Researcher: The target is an HlyD family secretion protein from Enterobacterales: MKFLTKVTALIAAVLSLSGCDNASSSGFSGYANGDFIYLSHSSTEKIDQILVSKGSSVKKGQTLVIMEGFSSANSLSISEKNYQAELALLRNMESGERPEELAIIRSRLEQAKSAASVAKIHRDRNRELYESEVISKLDWDTIKADYAQKNAQVNELSNQLKARELPARKEQIHSQKLRVESARLQFEKAKWNTQQNTIIAPQDAVVFDIIYRAGERPLAGNPIISLLPPQNIKVRFFVPENQLGSVALERKVNFLCDGCPASLTGHINYISAQAEYSPPVIYSTARREKLLFMAEAAPDDKSALALKLGQPVEVRPVADE

The starting minibinder is: DSFELEIFIKLKKGPFVIIIYYQNGRYTIFYRGEQIPVEENTEEAALEILKKLLLEFIKEQNQ

This is the structural model for those sequences.
């Protein structure tokens, strides 16, 4: 506000030195303008190298600035090693259960099964002898009890083996898989952070300003480089109300400017809905025409390269076609 | 804090166009297709450049 007030006062004072006003032209008067892209870094970092110069043409994906990367490179290395360590632990857990402990229990179970099988055969053989009264009840009861004891041992060792094989081991493996995934995500994050240390052009453009020098440490988010893509170049012009019928969205136009090629073209892509123009535009004959409509034209790709910011441009609609 | 100021003045012998950007303590001025350096990045320096260019424009109009 204060700056605008000072500018307005300056313009008024200087224009009072003008002896005459009134201008006429065959087209609409305007100027080239553009929307800059400001490139920054997300953290406060020292600039290691600036690889481009003011006025250079750059292509999408071209590296423009290299920030100092020691801290992020170190974090990347640490996270990669942590990921590999967790992955190696998972591989060890999947290939190396407790084989000796399980193998001991399995061997004992097979031994008990063999003993029970022999005792079962002995019992089955002696059943007939008991039924024929060849052996005593005491002898028969002893033989049955021996088999029962051997079979109980099989059941005990079988239950022991089941307990050792329970899903608790599978839950440990699952937990380790989650740790591997967590470490992988941390590694990917560190890799992404390292990639942010190179500032690249998001699209083809011209470098219009380089705000910092190598060795400086801009605060996070502060612009380091400004780019102007050709597609961000526009021509803003003003249409008197009585001539508004000669403009329409998508209508083709020619641009004329000092020092420009003769064949600059584009199309109208914006017409203001309000018949008003706000300061600081001063139009010496504007009150006779009452109202001005602001319009914008997008130059063709080739024409955009020839237009310079702040350059006066005359806009002429192309005849009806 | 930022702003853009576009000054368009049309007189008999042609238009005056200047675009002034202010962003993060830095003034950038465009005039006749060229960037004008603002040596000290101060409001006073930007106003002095504007004043100089306006006076030159008025002189051109009075010829």
């Amino acid at each position: 506000m204060k700056f605008l007030t000072k500018v307005t006062a300056l313009i008024a004072a200087v224009l009072s030195l003008s002896g005459c006003d009134n201008a006429s032209s065959s087209g609409f008067s305007g100027y080239a303008n553009g929307d800059f892209i400001y490139l920054s870094h997300s953290s406060t970092e020292k600039i290691d190298q600036i690889l481009v110069s003011k006025g250079s043409s750059v292509k999408k994906g071209q590296t423009l600035v290299i920030m100092e990367g020691f801290s992020s490179a170190n974090s990347l290395s640490i996270s990669e090693k942590n990921y590999q360590a967790e992955l190696a632990l998972l591989r060890n857990m999947e290939s190396g259960e407790r084989p000796e402990e399980l193998a001991i229990i399995r061997s004992r179970l097979e031994q008990a099964k063999s003993a029970a099988s022999v005792a079962k055969i002995h019992r089955d053989r002696n059943r007939e002898l008991y039924e024929s009264e060849v052996i005593s009840k005491l002898d028969w009861d002893t033989i049955k009890a021996d088999y029962a004891q051997k079979n109980a041992q099989v059941n005990e060792l079988s239950n022991q083996l089941k307990a050792r094989e329970l899903p608790a081991r599978k839950e440990q493996i699952h937990s380790q898989k989650l740790r591997v995934e967590s470490a992988r995500l941390q590694f990917e994050k560190a890799k992404w952070n390292t990639q942010q240390n190179t500032i690249i052009a998001p699209q083809d453009a011209v470098v219009f300003d380089i705000i910092y020098r190598a060795g400086e440490r801009p605060l996070a988010g502060n612009p380091i480089i400004s780019l102007l893509p050709p597609q961000n170049i526009k021509v803003r012009f003003f249409v008197p109300e009585n001539q508004l019928g000669s403009v329409a969205l998508e209508r083709k136009v020619n641009f004329l400017c000092d020092g420009c090629p003769a064949s600059l073209t584009g199309h109208i892509n914006y017409i203001s809905a309000q018949a008003e123009y706000s300061p600081p535009v001063i139009y010496s004959t504007a009150r006779r025409e009452k109202l001005l409509f602001m319009a914008e034209a997008a130059p063709d790709d080739k024409s955009a390269l020839a237009l310079k910011l702040g350059q006066p441009v005359e806009v002429r609609p192309v005849a009806d076609e | 804090d930022s702003f853009e100021l576009e000054i368009f003045i049309k007189l008999k012998k042609g238009p005056f166009v200047i675009i002034i950007y202010y962003q993060n303590g830095r003034y950038t001025i465009f005039y006749r297709g060229e960037q004008i350096p603002v040596e000290e990045n101060t409001e006073e320096a930007a106003l002095e450049i504007l004043k100089k260019l306006l006076l030159e424009f008025i002189k051109e109009q009075n010829q």

Where do they meet?

Modeller: The binder's strands cover the target's strands and loops around Tyr31, Asn33 and Phe36. Its helix and some strand residues meet the target's hydrophobic N-terminal helix. All structures and changes in binding here are computed, not measured. Each round is compared with the template, the best design so far.

Researcher: What happens with F8V and F30H?

Modeller: Binder Phe8 rests against target residues including Tyr31, Phe238 and Val281, and binder Phe30 against target Phe36, Phe208 and Leu309. Predicted binding is far weaker, with no reliable placement of the binder. Lost hydrophobic packing is a likely cause, but either edit could be responsible.

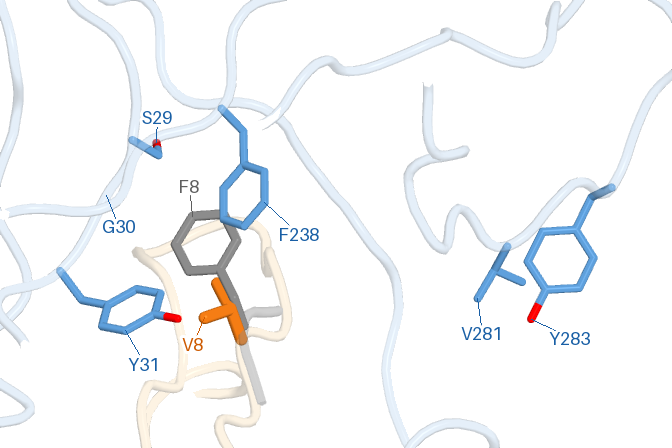
F8V near target Tyr31, Phe238 and Val281, with the old side chain gray, the new one orange and target residues blue. The close-ups each come from a single predicted structure, whose polar contacts are dashed; the discussion ignores those that don't recur across predictions.

Researcher: And Q35S?

Modeller: Gln35, in a binder loop, only grazes target Lys54 and Phe208. Predicted binding is essentially unchanged. Serine grazes the same pair, suggesting neither polar side chain contributes much.

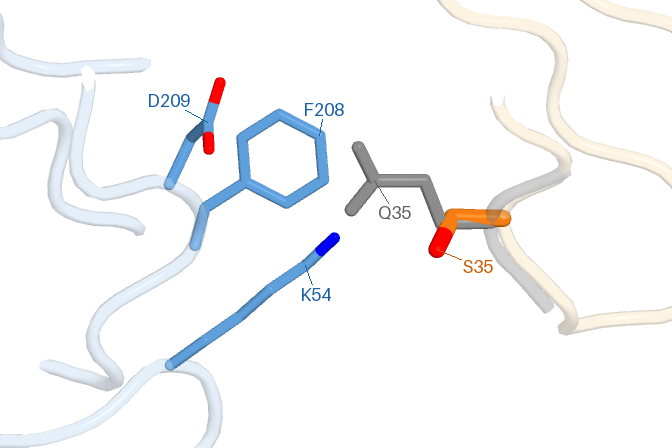
Q35S beside target Lys54, Phe208 and Asp209.

Researcher: What about R26I?

Modeller: Arg26, on the binder's third strand, forms a salt bridge with target Asp209 and touches target Ile211. The edit leaves predicted binding about level. Isoleucine keeps only the Ile211 contact, so the bridge seems dispensable.

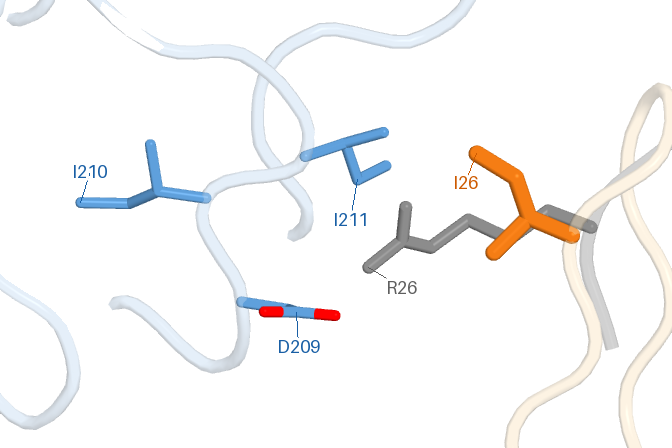
R26I beside target Asp209, Ile210 and Ile211.

Researcher: How do K10G and L50H fare?

Modeller: Binder Lys10 hydrogen-bonds to target Ser29 and touches Ala23 and Tyr283, while binder Leu50 meets target Val7 and Leu10. The pair makes predicted binding much weaker, and no dependable complex emerges. Glycine may loosen the strand, or histidine may suit the hydrophobic helix poorly.

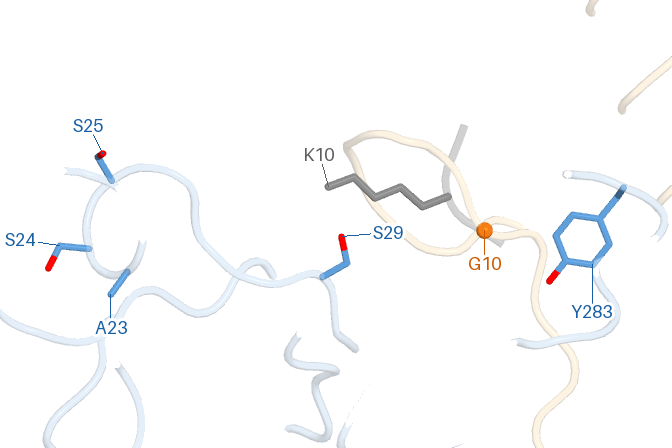
K10G near target Ala23, Ser29 and Tyr283.

Researcher: What does L54W do?

Modeller: Leu54, on the binder's helix, lies against target Leu10, Ile11 and Val14. Predicted binding hardly moves. Tryptophan meets target Val14 and Leu15, while binder Ile9, Leu55 and Ile58 lose contacts, perhaps offsetting any benefit of the larger ring.

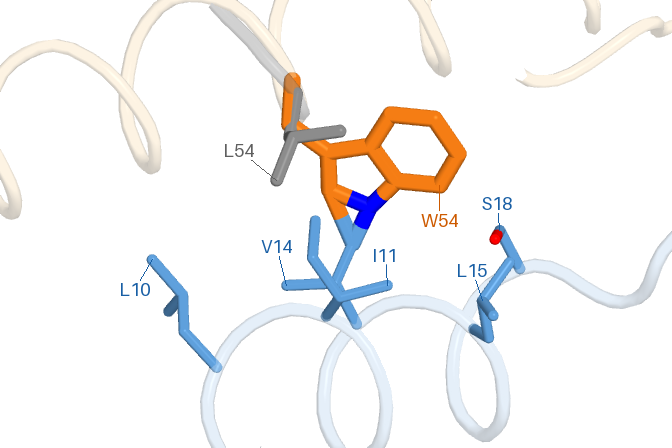
L54W among target Leu10, Ile11, Val14 and Leu15.

Researcher: And E4K with Q35I?

Modeller: Glu4, on the binder's first strand, hydrogen-bonds to target Asn33, and binder Gln35 skims target Lys54 and Phe208. Predicted binding is stronger, and both edits enter the template. Lys4 keeps the bond and adds another to the backbone of target Gly34, and Ile35 settles against target Phe208, though binder Tyr21 loses its bond to Asn33. Either new contact could explain the gain.

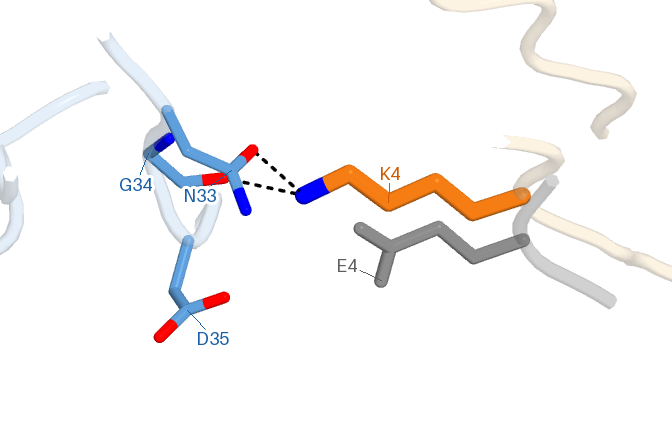
E4K beside target Asn33, Gly34 and Asp35.

Researcher: What comes of K10S and E43W?

Modeller: In this template, binder Lys10 touches target Ser29. Binder Glu43 touches target Phe3, bonds to its backbone and forms a salt bridge with target Lys6. There is little change in predicted binding. Ser10 brushes target Asp21, while Trp43 covers target Phe3 and Val7. Binder Leu5, Ile20 and Ala46 lose Phe3, so new packing may merely replace old.

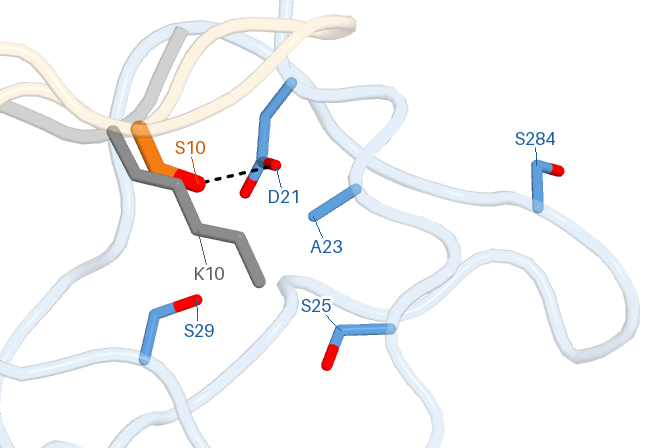
K10S near target Asp21, Ala23 and Ser29.

Researcher: How about E6F with P15F?

Modeller: Glu6, on the binder's first strand, lies against target Tyr31, hydrogen-bonds to it and Asn33, and pairs with target Arg236. Binder Pro15 scarcely reaches target Pro312. This round gives far weaker predicted binding and no trustworthy arrangement. Phenylalanine cannot supply glutamate's polar bonds, a plausible cause, although P15F may contribute.

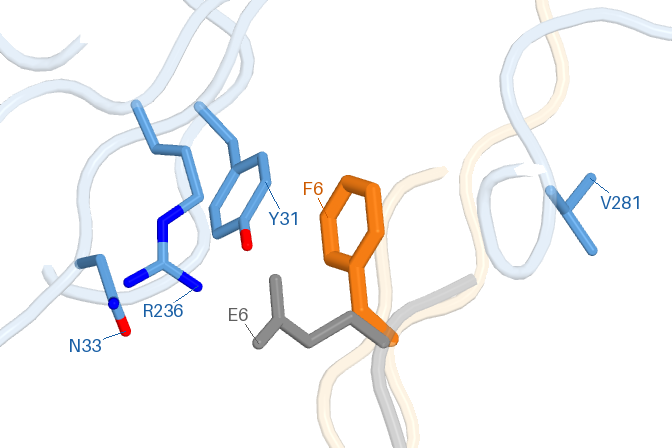
E6F among target Tyr31, Asn33 and Arg236.

Researcher: And R32Y?

Modeller: Binder Arg32, in a loop, bonds backbone to backbone with target Gly310. Predicted binding stays about the same. Tyrosine keeps that bond and touches target Pro312, and binder Gly33 gains a backbone bond to target Leu309. The backbone probably matters more here than the side chain.

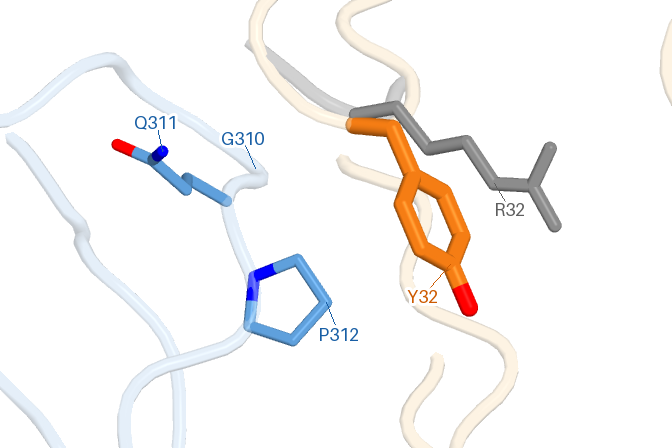
R32Y beside target Gly310, Gln311 and Pro312.

Researcher: What follows from E6K and I7V?

Modeller: Binder Glu6 holds target Tyr31, Asn33 and Arg236, while neighbouring Ile7 touches target Ile11. Binding is predicted to be much weaker, and the binder's position is uncertain. Lysine would bring a positive charge near Arg236, which may be unfavorable, but this round cannot separate the edits.

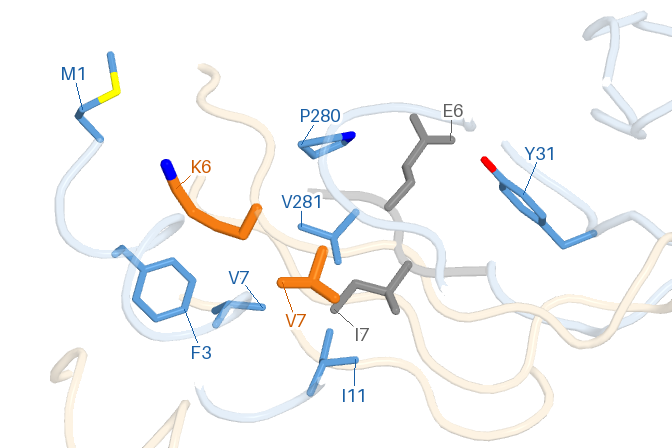
E6K and I7V laid onto the earlier design's pose, near target Val7, Ile11 and Tyr31.

Researcher: What about Y21F?

Modeller: Tyr21, on the binder's second strand, contacts target Phe36 and Tyr38 and hydrogen-bonds to the latter. Predicted binding becomes stronger, so Y21F joins the template. Phenylalanine keeps Phe36 and gives up Tyr38. The ring seems to be the useful part, and removing the hydroxyl may make it easier to bury.

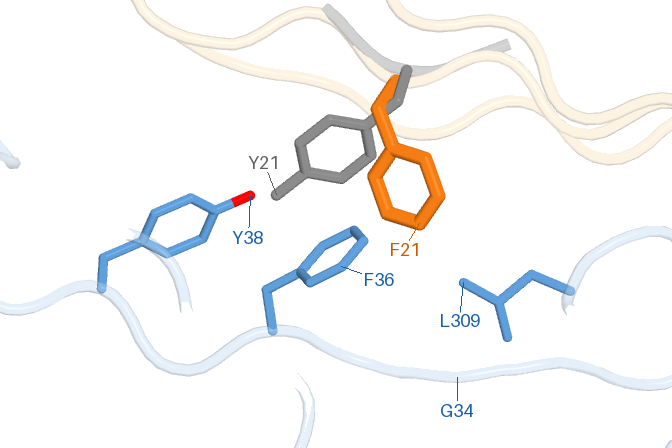
Y21F beside target Phe36, Tyr38 and Leu309.

Researcher: And E6M?

Modeller: Binder Glu6 still bonds with target Tyr31, Asn33 and Arg236. This edit alone makes predicted binding far weaker, leaving no credible pose. Methionine is similar in length but lacks the carboxylate, as do phenylalanine and lysine, which points to that group's hydrogen bonds and charge.

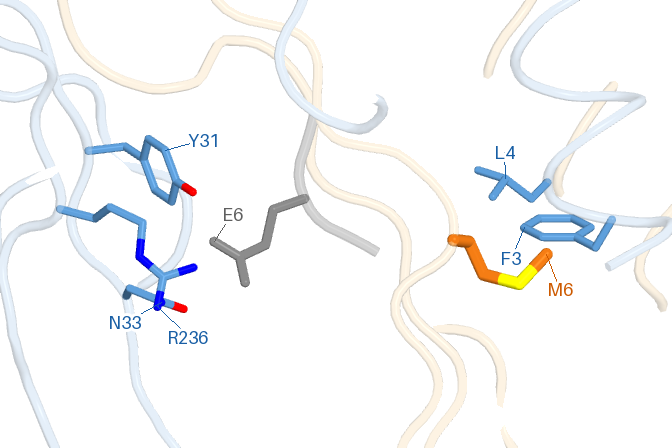
E6M laid onto the earlier design's pose, near target Tyr31, Asn33 and Arg236.

Researcher: What do K51D and L54I do?

Modeller: On the binder's helix, Lys51 touches target Leu10, and Leu54 touches target Leu10, Ile11 and Val14. Together they give stronger predicted binding, and the template takes both. Asp51 forms a salt bridge with target Lys6, which binder Glu43 relinquishes, and Ile54 keeps only Leu10. Binder Ile7 shifts from target Ile11 to Val7, and binder Ile9 gains target Leu10 and Val14. The charge pairing, the repacking or both may help.

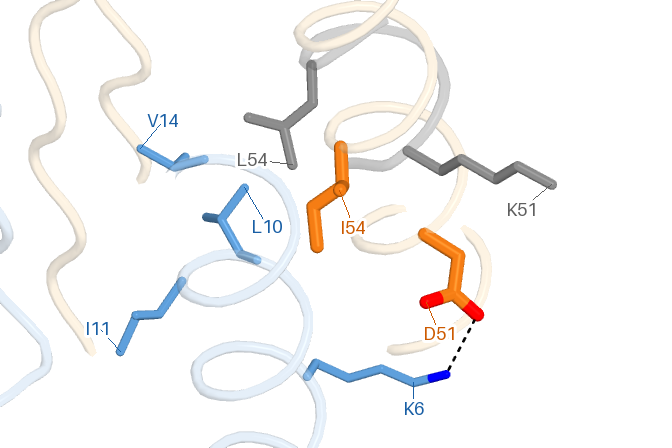
K51D and L54I beside target Lys6, Leu10, Ile11 and Val14.

Researcher: How do I35W and D51T fare?

Modeller: Binder Ile35 leans on target Phe208, and binder Asp51 pairs with target Lys6. Predicted binding is much weaker, and the complex cannot be placed with confidence. Tryptophan may be too bulky and threonine cannot form the salt bridge, but neither edit is isolated.

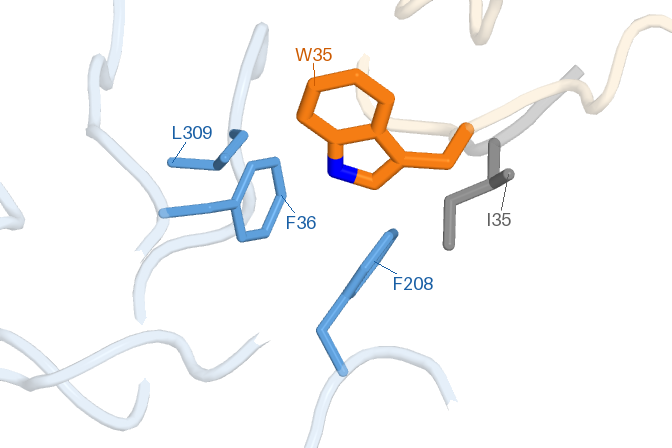
I35W laid onto the earlier design's pose, near target Phe36, Phe208 and Leu309.

Researcher: And I7V by itself?

Modeller: Binder Ile7 now rests on target Val7. Predicted binding comes out weaker. The new valine touches target Ile11 instead. Binder Ile9 and Phe16 lose target Leu10, and binder Leu11 loses target Val14. Despite gains nearer the target's N-terminus, the shorter side chain appears to seat that helix less well.

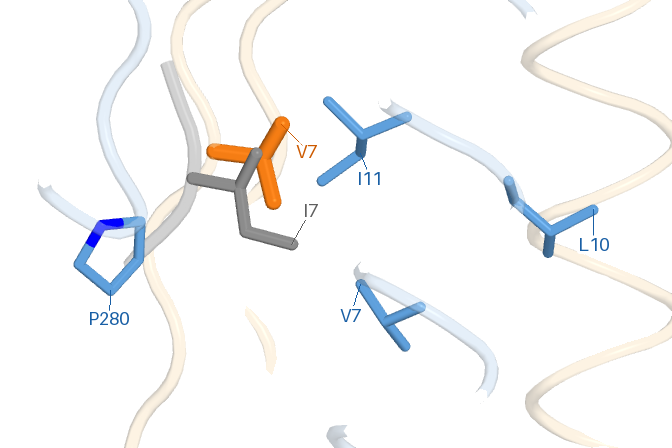
I7V among target Val7, Leu10 and Ile11.

Researcher: What happens with F21N?

Modeller: In the template, binder Phe21 sits against target Phe36 and Leu309. The result is far weaker predicted binding. Asparagine loses both and only skims target Tyr38, while binder Gln23 loses target Pro223. A small polar side chain probably cannot fill the patch that either aromatic ring covers.

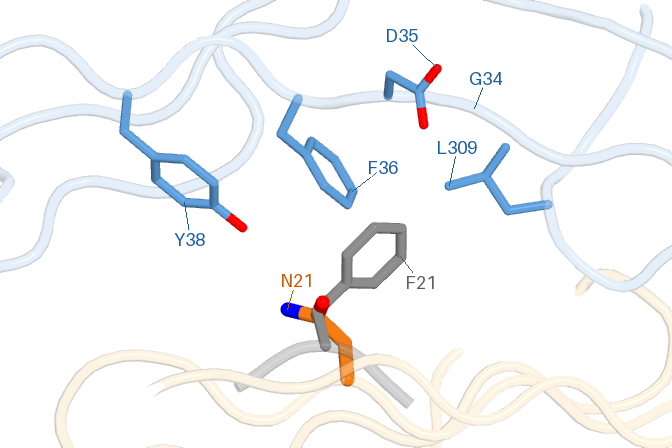
F21N near target Phe36, Tyr38 and Leu309.

Researcher: Which design is best overall?

Modeller: The template carrying E4K, Y21F, Q35I, K51D and L54I, with a confidently modelled interface and far stronger predicted binding than the start: DSFKLEIFIKLKKGPFVIIIFYQNGRYTIFYRGEIIPVEENTEEAALEILDKLILEFIKEQNQ

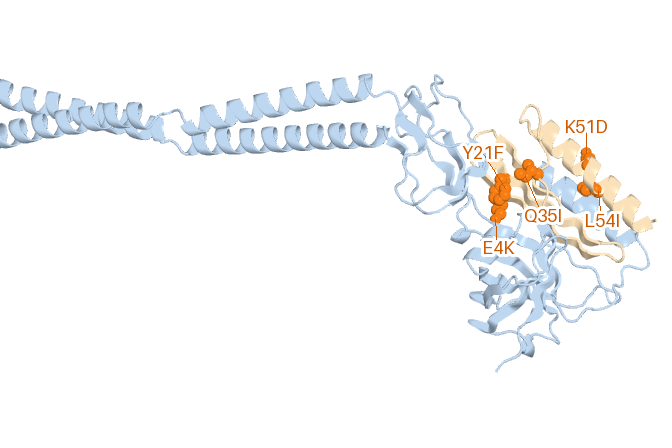
The final complex, target pale blue and binder pale orange, with side chains that differ from the start as orange spheres.

Researcher: What does this target want from a binder?

Modeller: The predictions most clearly favor glutamate at binder position 6 for target Tyr31, Asn33 and Arg236, phenylalanine at 21 for target Phe36 and Leu309, and isoleucine over valine at 7 against the target's helix. On evidence from paired edits, they also favor binder Lys4 near target Asn33 and Asp35 together with Ile35 on target Phe208, and binder Asp51 facing target Lys6 together with Ile54 on target Leu10. Binder Phe8 and Phe30 look worth keeping on their hydrophobic patches, though they change only together. Binder positions 26 and 32 seem more tolerant.

The predictions argue against removing the carboxylate at 6, putting a small polar residue at 21 or shortening 7, and none of the designs that add tryptophan at 35, 43 or 54 shows a predicted gain.